# Designing a minibinder against PatD

The target is heterocyst frequency control protein PatD, from Chroococcales.

Target sequence: MLPSSYKEVYQNFLEALKSLQEAEKLSTEERITAFARVEHMFQNQLLTLTDEELDPNIVSRWLPIQTELHRMFKLLATDWLFLRSSRQVSTQKERLKLFCDRIEQMSKFCRILLEETD

Starting minibinder: SFEEIEEAAEEFRRKLEAGEAFEELLEEFVDVAESYEGDDKEESSERAFRKAVERFDLSDKQFDIFQRFLEKFLENQ

This is the structural model for those sequences.
């Protein structure tokens, strides 16, 4: 079972991801703010989580998912740069879909961690 | 052509695996992408940059450098 402090981090991150995913309905400024929140939480909360205080059995379940979230965040940040640079509506729509699909992928991994640790 | 950008991405990958300097390799890749004049430049470039992040396991330092170059590339478009 993940410690409560880890669960709170993933719960808060999941809520930030959901807010960012709904950014399709938000202004450009609101979207920028929502992404900055996700980025800040990932860098200052998720990346600070370590395996040093975890039971080895928990590490074997947690570490692969945390590693994949790290890779997905780099892709999300790249998707974000392309989305922010969009000059045409059709390009923006395509890039927004990719961006939101990535958010959904990351959200699924967070839910696995939260559900498995019940 | 699209093939030129894809070839640059493959060359970048190969040289990186061989241990060549990351920043210099990235400059070469970006130069190819910037010089491409095909109608599909935006889509081909986007695919190649995304593949680089997706396929290479970039360190955090390499990714920071990659992001800076990508931002510069996008500003020049």

Every structure and every effect on binding described here is predicted by a computer model, not measured.

## Design 1: p.Lys15Arg

With p.Lys15Arg, the design ranks about level with the starting minibinder, which remains the incumbent. The swap keeps a positive charge on the binder's first helix, where neither side chain makes lasting contact with PatD.

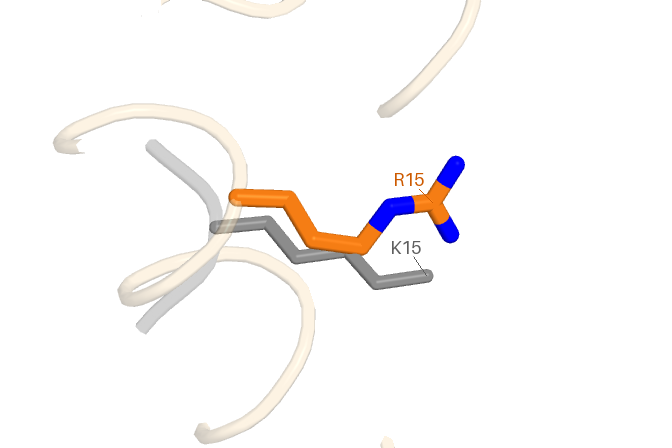
The p.Lys15Arg swap, with the old side chain gray and the new one orange; target residues would be blue, but none is near enough to draw. These views use one predicted model apiece and draw its polar contacts as dashes; some don't hold up in repeat predictions, and the text doesn't count them.

## Design 2: p.Glu46Ala, p.Leu58Ala, p.Glu71Thr and p.Leu74Ala

Predicted affinity decreases sharply with these swaps, and the incumbent stays. In the incumbent, Glu46 lies against the target's Phe82 and forms a salt bridge with its Arg95, while Leu58 hydrogen-bonds through its backbone to PatD's Lys74. Binder residues Glu71 and Leu74 both touch target Leu81. Shrinking them all probably removes too much interface, but the model cannot place this variant reliably.

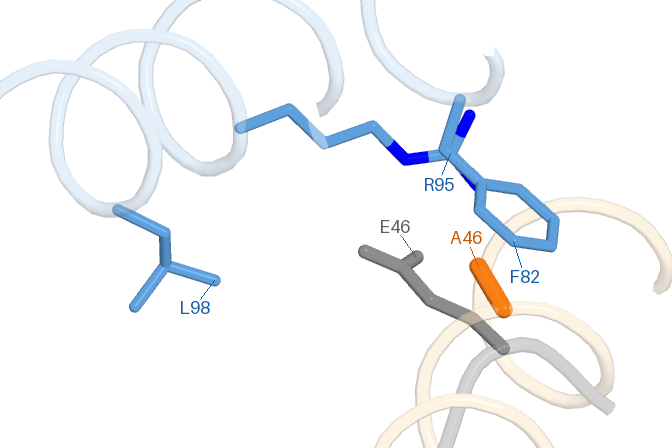
The p.Glu46Ala swap beside target residues Phe82, Arg95 and Leu98.

## Design 3: p.Glu7Ala

Swapping Glu7 for alanine leaves predicted affinity essentially unchanged, so the incumbent holds. This first-helix position has no steady contact with PatD before or after, and its negative charge appears dispensable.

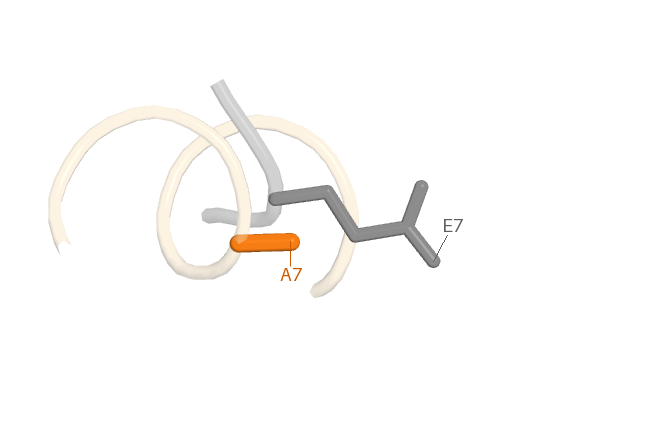
The p.Glu7Ala swap, with no target residue close enough to show.

## Design 4: p.Glu42Arg, p.Leu58Ile, p.Asp60Val and p.Leu70Gln

This design ranks far lower than the incumbent and is dropped. The binder's Glu42 and Asp60 normally pair with PatD's Arg95 and Lys74, and neither arginine nor valine can supply their negative charge. Glutamine also puts a polar group where the binder's Leu70 covers target Leu81 and Phe82. Any of these changes, or the branched isoleucine in the loop, could be responsible, and no trustworthy pose emerges to separate them.

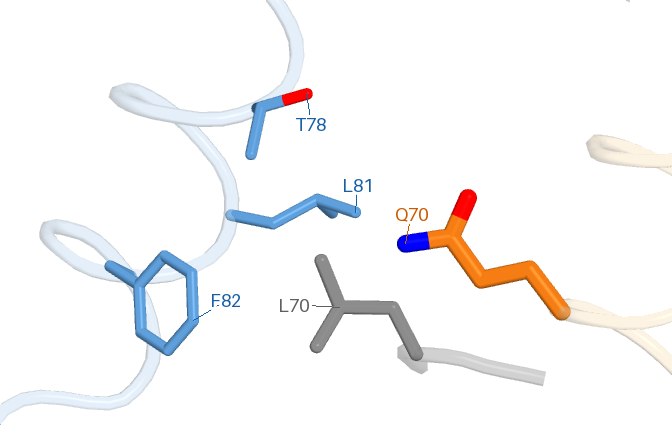
The p.Leu70Gln swap near target Thr78, Leu81 and Phe82, with the variant overlaid on the earlier design's pose.

## Design 5: p.Glu54Asp, p.Leu58Phe, p.Asp60Glu and p.Leu74Gln

Together these swaps rank about the same as the incumbent, which keeps its place. Asp54 still touches the target's Leu75 and adds a salt bridge to its Arg71. Phe58 keeps the backbone hydrogen bond to PatD's Lys74, and Glu60 keeps the salt bridge to that lysine, trading a hydrogen bond with target His70 for packing against Leu47.

On the binder's fourth helix, Gln74 covers target Leu81, Phe82 and Ser85 as leucine did, and also hydrogen-bonds to the serine. The binder's Val53 loses touch with target Thr78. Preserving the charges and most of the packing may be why the set is tolerated.

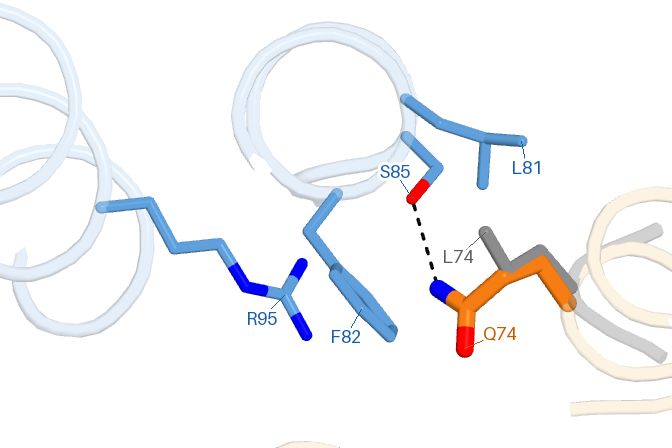
The p.Leu74Gln swap among target residues Leu81, Phe82, Ser85 and Arg95.

## Design 6: p.Glu46Met

On its own, p.Glu46Met decreases predicted affinity steeply, and it is not kept. Methionine, on the binder's third helix, still rests against PatD's Phe82 and Arg95, but the salt bridge is gone. The binder's Glu43 pairs with Arg95 instead, evidently without making up the loss, and Val53 slips off target Thr78. The inference is that position 46 needs a polar partner for the arginine as well as packing.

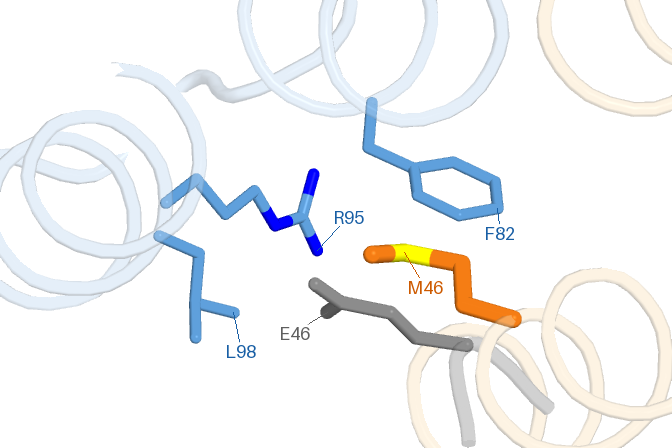
The p.Glu46Met swap next to the target's Phe82, Arg95 and Leu98.

## Design 7: p.Phe49Trp and p.Leu74Ala

The pair ranks lower, leaving the incumbent in place. Trp49 packs against the target's Phe82 just as phenylalanine did. Ala74, however, no longer reaches target Leu81 or Phe82 and only grazes Ser85, and the contact between binder Val53 and target Thr78 disappears. Since the longer glutamine was tolerated at 74, lost reach is a plausible cause, though the bulkier tryptophan may contribute.

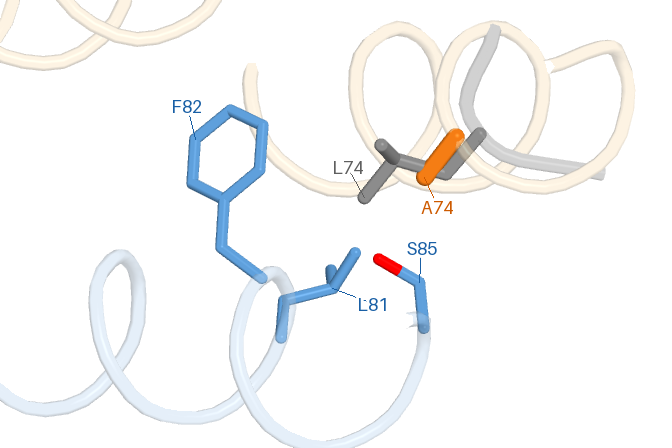
The p.Leu74Ala swap facing target Leu81, Phe82 and Ser85.

## Design 8: p.Glu43His and p.Glu46Tyr

Here predicted affinity decreases substantially, and the incumbent stands. His43 makes new hydrogen bonds to PatD's Thr91 and Glu94. Tyr46 hydrogen-bonds to the target's Asp79 and spreads across Phe82, Arg95 and Leu98, while the binder's Glu42 gains packing and a backbone hydrogen bond with Arg95. These additions do not explain the drop, but position 46 has again lost its polar link to Arg95, which may matter more.

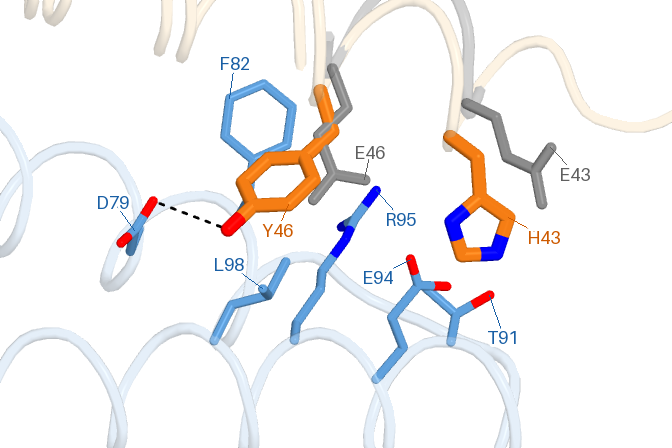
The p.Glu46Tyr and p.Glu43His swaps with target Asp79, Phe82, Thr91, Glu94, Arg95 and Leu98.

## Design 9: p.Glu42Leu, p.Glu54Arg, p.Leu70Ile and p.Gln77Ile

Far lower in rank than the incumbent, this design is set aside. Leu42 gives up a salt bridge with target Arg95 for packing on Phe82. Arg54 leaves target Leu75 and sits near Arg102, where like charges repel. Ile70 keeps leucine's contacts, but Ile77 loses the backbone hydrogen bond to PatD's Arg87, and binder Val53 comes away from target Thr78. A poorer charge match is a likely contributor, though no swap is tested alone.

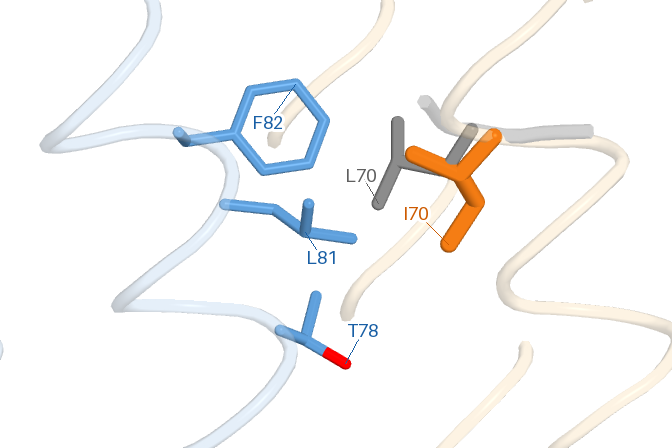
The p.Leu70Ile swap alongside the target's Thr78, Leu81 and Phe82.

## Design 10: p.Glu46Lys and p.Phe63Leu

A large decrease in predicted affinity follows these swaps, so neither is adopted. Lysine brings a positive charge to the position that paired with PatD's Arg95, and leucine removes the aromatic ring that lay against its Lys74 and Ala77. Repulsion is a reasonable suspect, but the binding pose is too uncertain to confirm it.

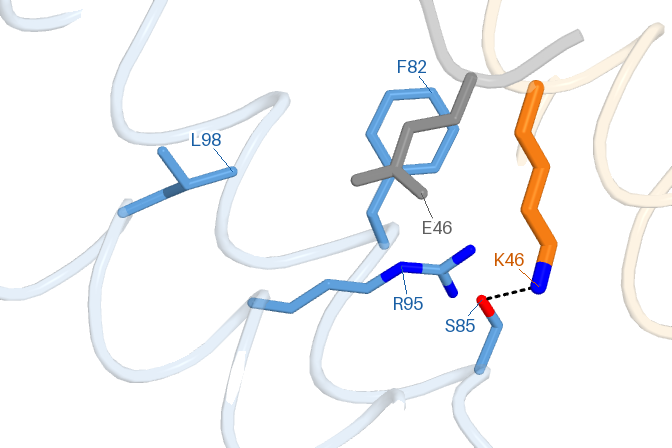
The p.Glu46Lys swap near target Phe82, Ser85, Arg95 and Leu98.

## Design 11: p.Leu58Ile and p.Phe63Ile

The double isoleucine design ranks much lower, and the incumbent carries on. Both original residues meet the target's Lys74, Leu58 through its backbone and Phe63 through packing. Isoleucine branches close to the backbone, so it might distort the loop at 58 or fill the ring's space poorly at 63. The model settles on no dependable arrangement, leaving both ideas open.

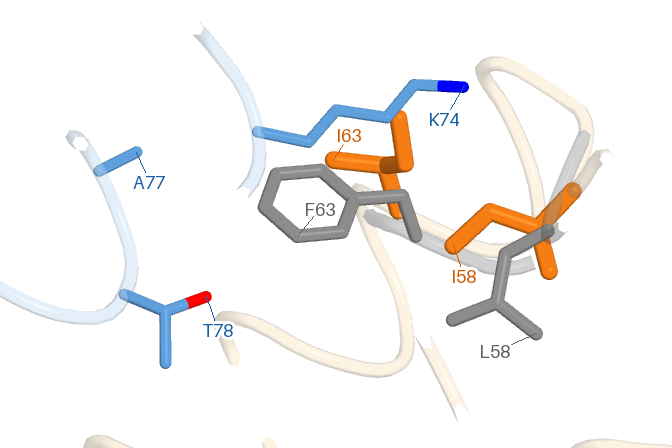
The p.Phe63Ile and p.Leu58Ile swaps by target Lys74, Ala77 and Thr78, with the variant superimposed on the earlier design's pose.

## Design 12: p.Ala33Ile and p.Glu43Lys

Predicted affinity increases with this pair, and the design becomes the incumbent. Position 33, on the binder's second helix, stays clear of PatD. Glu43 had no steady contact either, whereas Lys43 just reaches the target's Glu94. A positive charge should suit that acidic neighbor, but the contact is faint, and Ile33 could be helping through the binder's own fold.

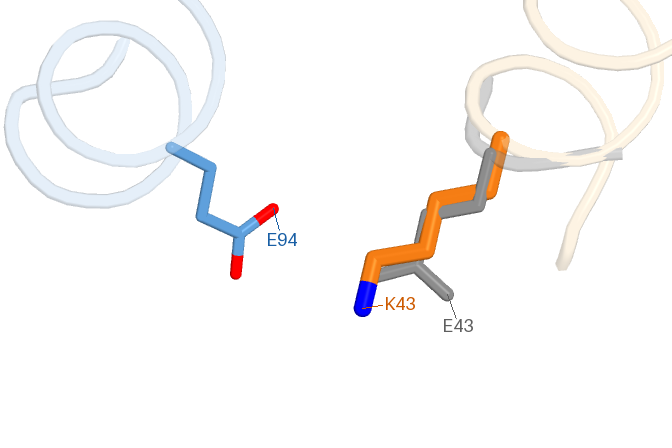
The p.Glu43Lys swap and the target's Glu94.

## Design 13: p.Phe56Leu

Added to the new incumbent, p.Phe56Leu ranks higher still and is carried forward. Neither side chain at this third-helix position makes steady contact with PatD, so the contacts offer no explanation. The smaller leucine may let the binder's helices settle differently.

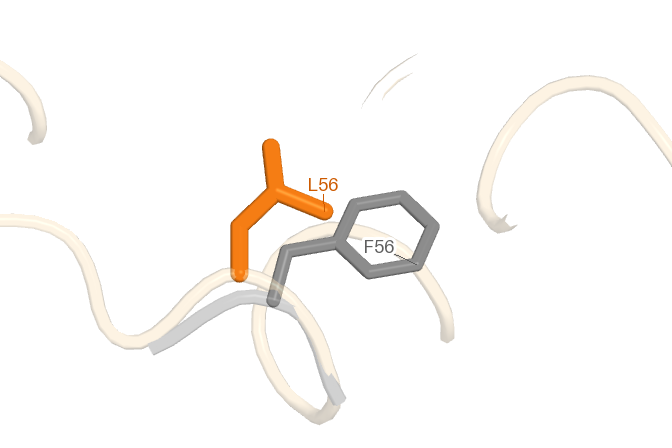
The p.Phe56Leu swap, with no target residue within drawing range.

## Design 14: p.Phe63Trp

Tryptophan at 63 decreases predicted affinity, so the incumbent keeps its phenylalanine. The larger ring still lies against PatD's Lys74 and Ala77, but a hydrogen bond that the incumbent makes from Gln67 to target Thr78 is lost. With smaller replacements also faring poorly, albeit alongside other swaps, this site seems to favor phenylalanine's particular shape.

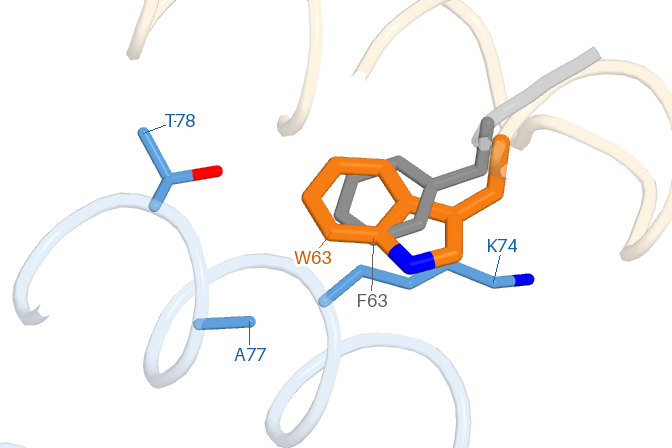
The p.Phe63Trp swap against target Lys74, Ala77 and Thr78.

## Design 15: p.Phe63Asp, p.Gln67Tyr, p.Leu70Trp and p.Leu74Ser

These fourth-helix swaps rank far lower and are discarded. The original side chains line the target from Lys74 to Ser85, mostly through nonpolar packing, with Gln67 hydrogen-bonding to Thr78. Small polar residues at the ends and large rings in the middle probably spoil that fit, although the model gives no reliable complex to inspect.

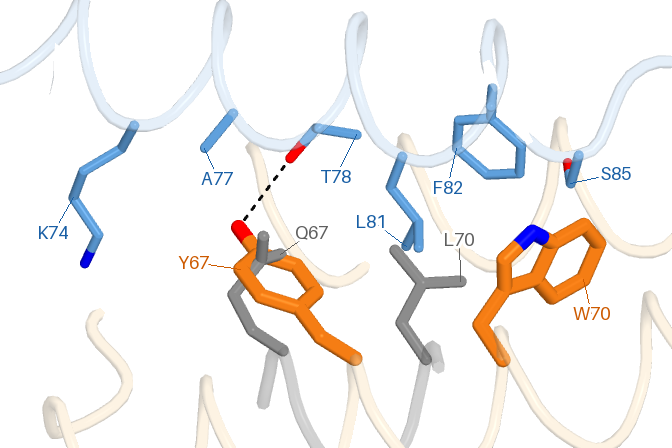
The p.Gln67Tyr and p.Leu70Trp swaps with target Lys74, Ala77, Thr78, Leu81, Phe82 and Ser85.

## Design 16: p.Glu46Gln and p.Arg50Thr

Predicted affinity holds about steady with these swaps, and the incumbent is retained. Gln46 still packs on PatD's Phe82 and replaces the salt bridge to Arg95 with a hydrogen bond. Thr50 only brushes the target, giving up arginine's salt bridge with Asp79 but also its unfavorable closeness to Arg102. Elsewhere on the binder, Glu42 trades target Arg95 for a hydrogen bond with Thr91, and Gln67 lets go of target Thr78.

A neutral polar link from 46 to Arg95 therefore seems sufficient, at least when paired with Thr50.

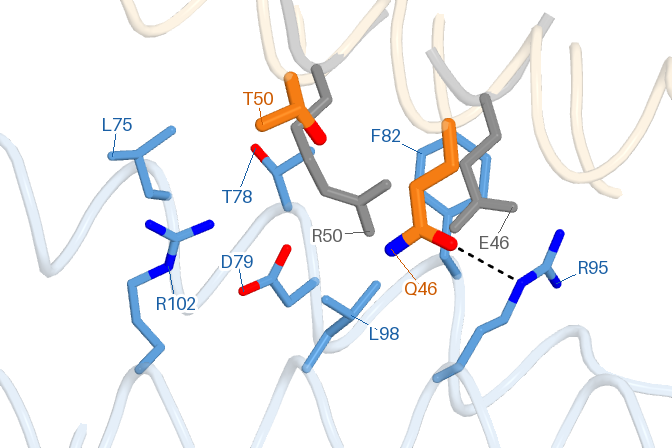
The p.Arg50Thr and p.Glu46Gln swaps amid target Leu75, Thr78, Asp79, Phe82, Arg95, Leu98 and Arg102.

## Design 17: p.Glu46Ile and p.Arg50Ile

With isoleucine at both positions, the design ranks far lower and the incumbent stays. The original side chains form salt bridges with PatD's Arg95 and Asp79, and isoleucine can offer neither a charge nor a hydrogen bond. The pose is uncertain, but the result echoes that of methionine at 46.

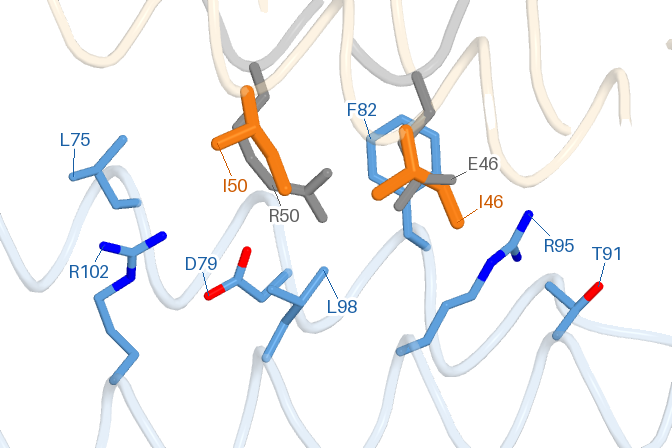
The p.Glu46Ile and p.Arg50Ile swaps near target Leu75, Asp79, Phe82, Thr91, Arg95, Leu98 and Arg102.

## Design 18: p.Ile5Leu, p.Ala9Leu, p.Phe12Met and p.Ser44Asp

This set increases predicted affinity and takes over as the incumbent. The swaps sit on the binder's first helix and, for Asp44, its third, and none of the positions steadily touches PatD before or after. The hydrogen bond from binder Gln67 to target Thr78 is even lost. Better packing within the binder is possible, but the interface does not account for the gain.

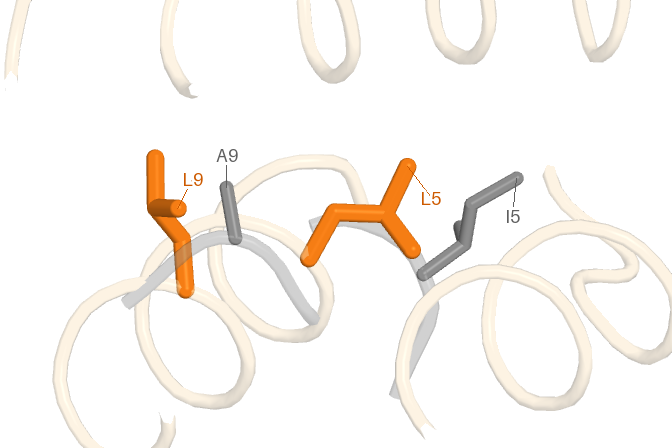
The p.Ile5Leu and p.Ala9Leu swaps, with no target residue near enough to appear.

## The final design

Design 18 is the best overall and ranks far higher than the start, with a confidently predicted interface. It carries p.Ile5Leu, p.Ala9Leu, p.Phe12Met, p.Ala33Ile, p.Glu43Lys, p.Ser44Asp and p.Phe56Leu. Of these residues, only Lys43 contacts PatD, now through a salt bridge with Glu94.

Final sequence: SFEELEEALEEMRRKLEAGEAFEELLEEFVDVIESYEGDDKEKDSERAFRKAVERLDLSDKQFDIFQRFLEKFLENQ

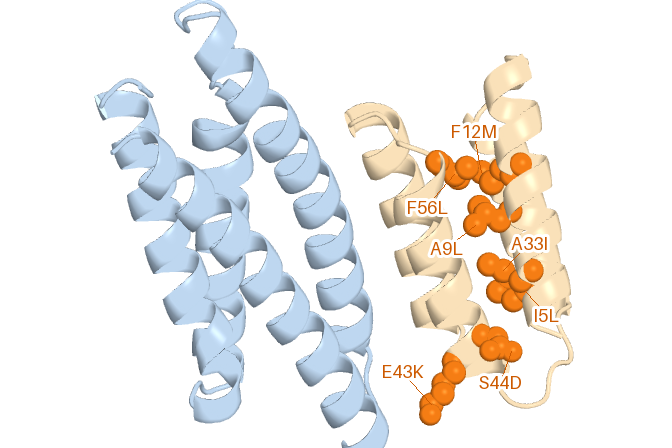
The final complex, with PatD in pale blue, the binder in pale orange and side chains changed from the start as orange spheres.

## What PatD wants from a binder

The predictions favor a binder whose third and fourth helices cover the target's Leu81 and Phe82. Phe49 and Leu70 supply nonpolar packing there, and position 74 appears to need the reach of leucine or glutamine. Further along, binder Val53 and Phe63 rest against PatD's Lys74, with phenylalanine preferred over tryptophan.

Around that patch, the predictions favor matched polar groups. Binder position 46 should engage target Arg95 with glutamate, or with glutamine as seen alongside Thr50. Acidic residues at 42 and 60 suit PatD's Arg95 and Lys74, and lysine at 43 complements its Glu94.

Designs rank lower when position 46 is nonpolar, aromatic or positive. Combinations that shrink the packing residues or bring new positive charge toward PatD's arginines also fare poorly. Positions away from the interface deserve attention too, since most of the retained swaps lie there.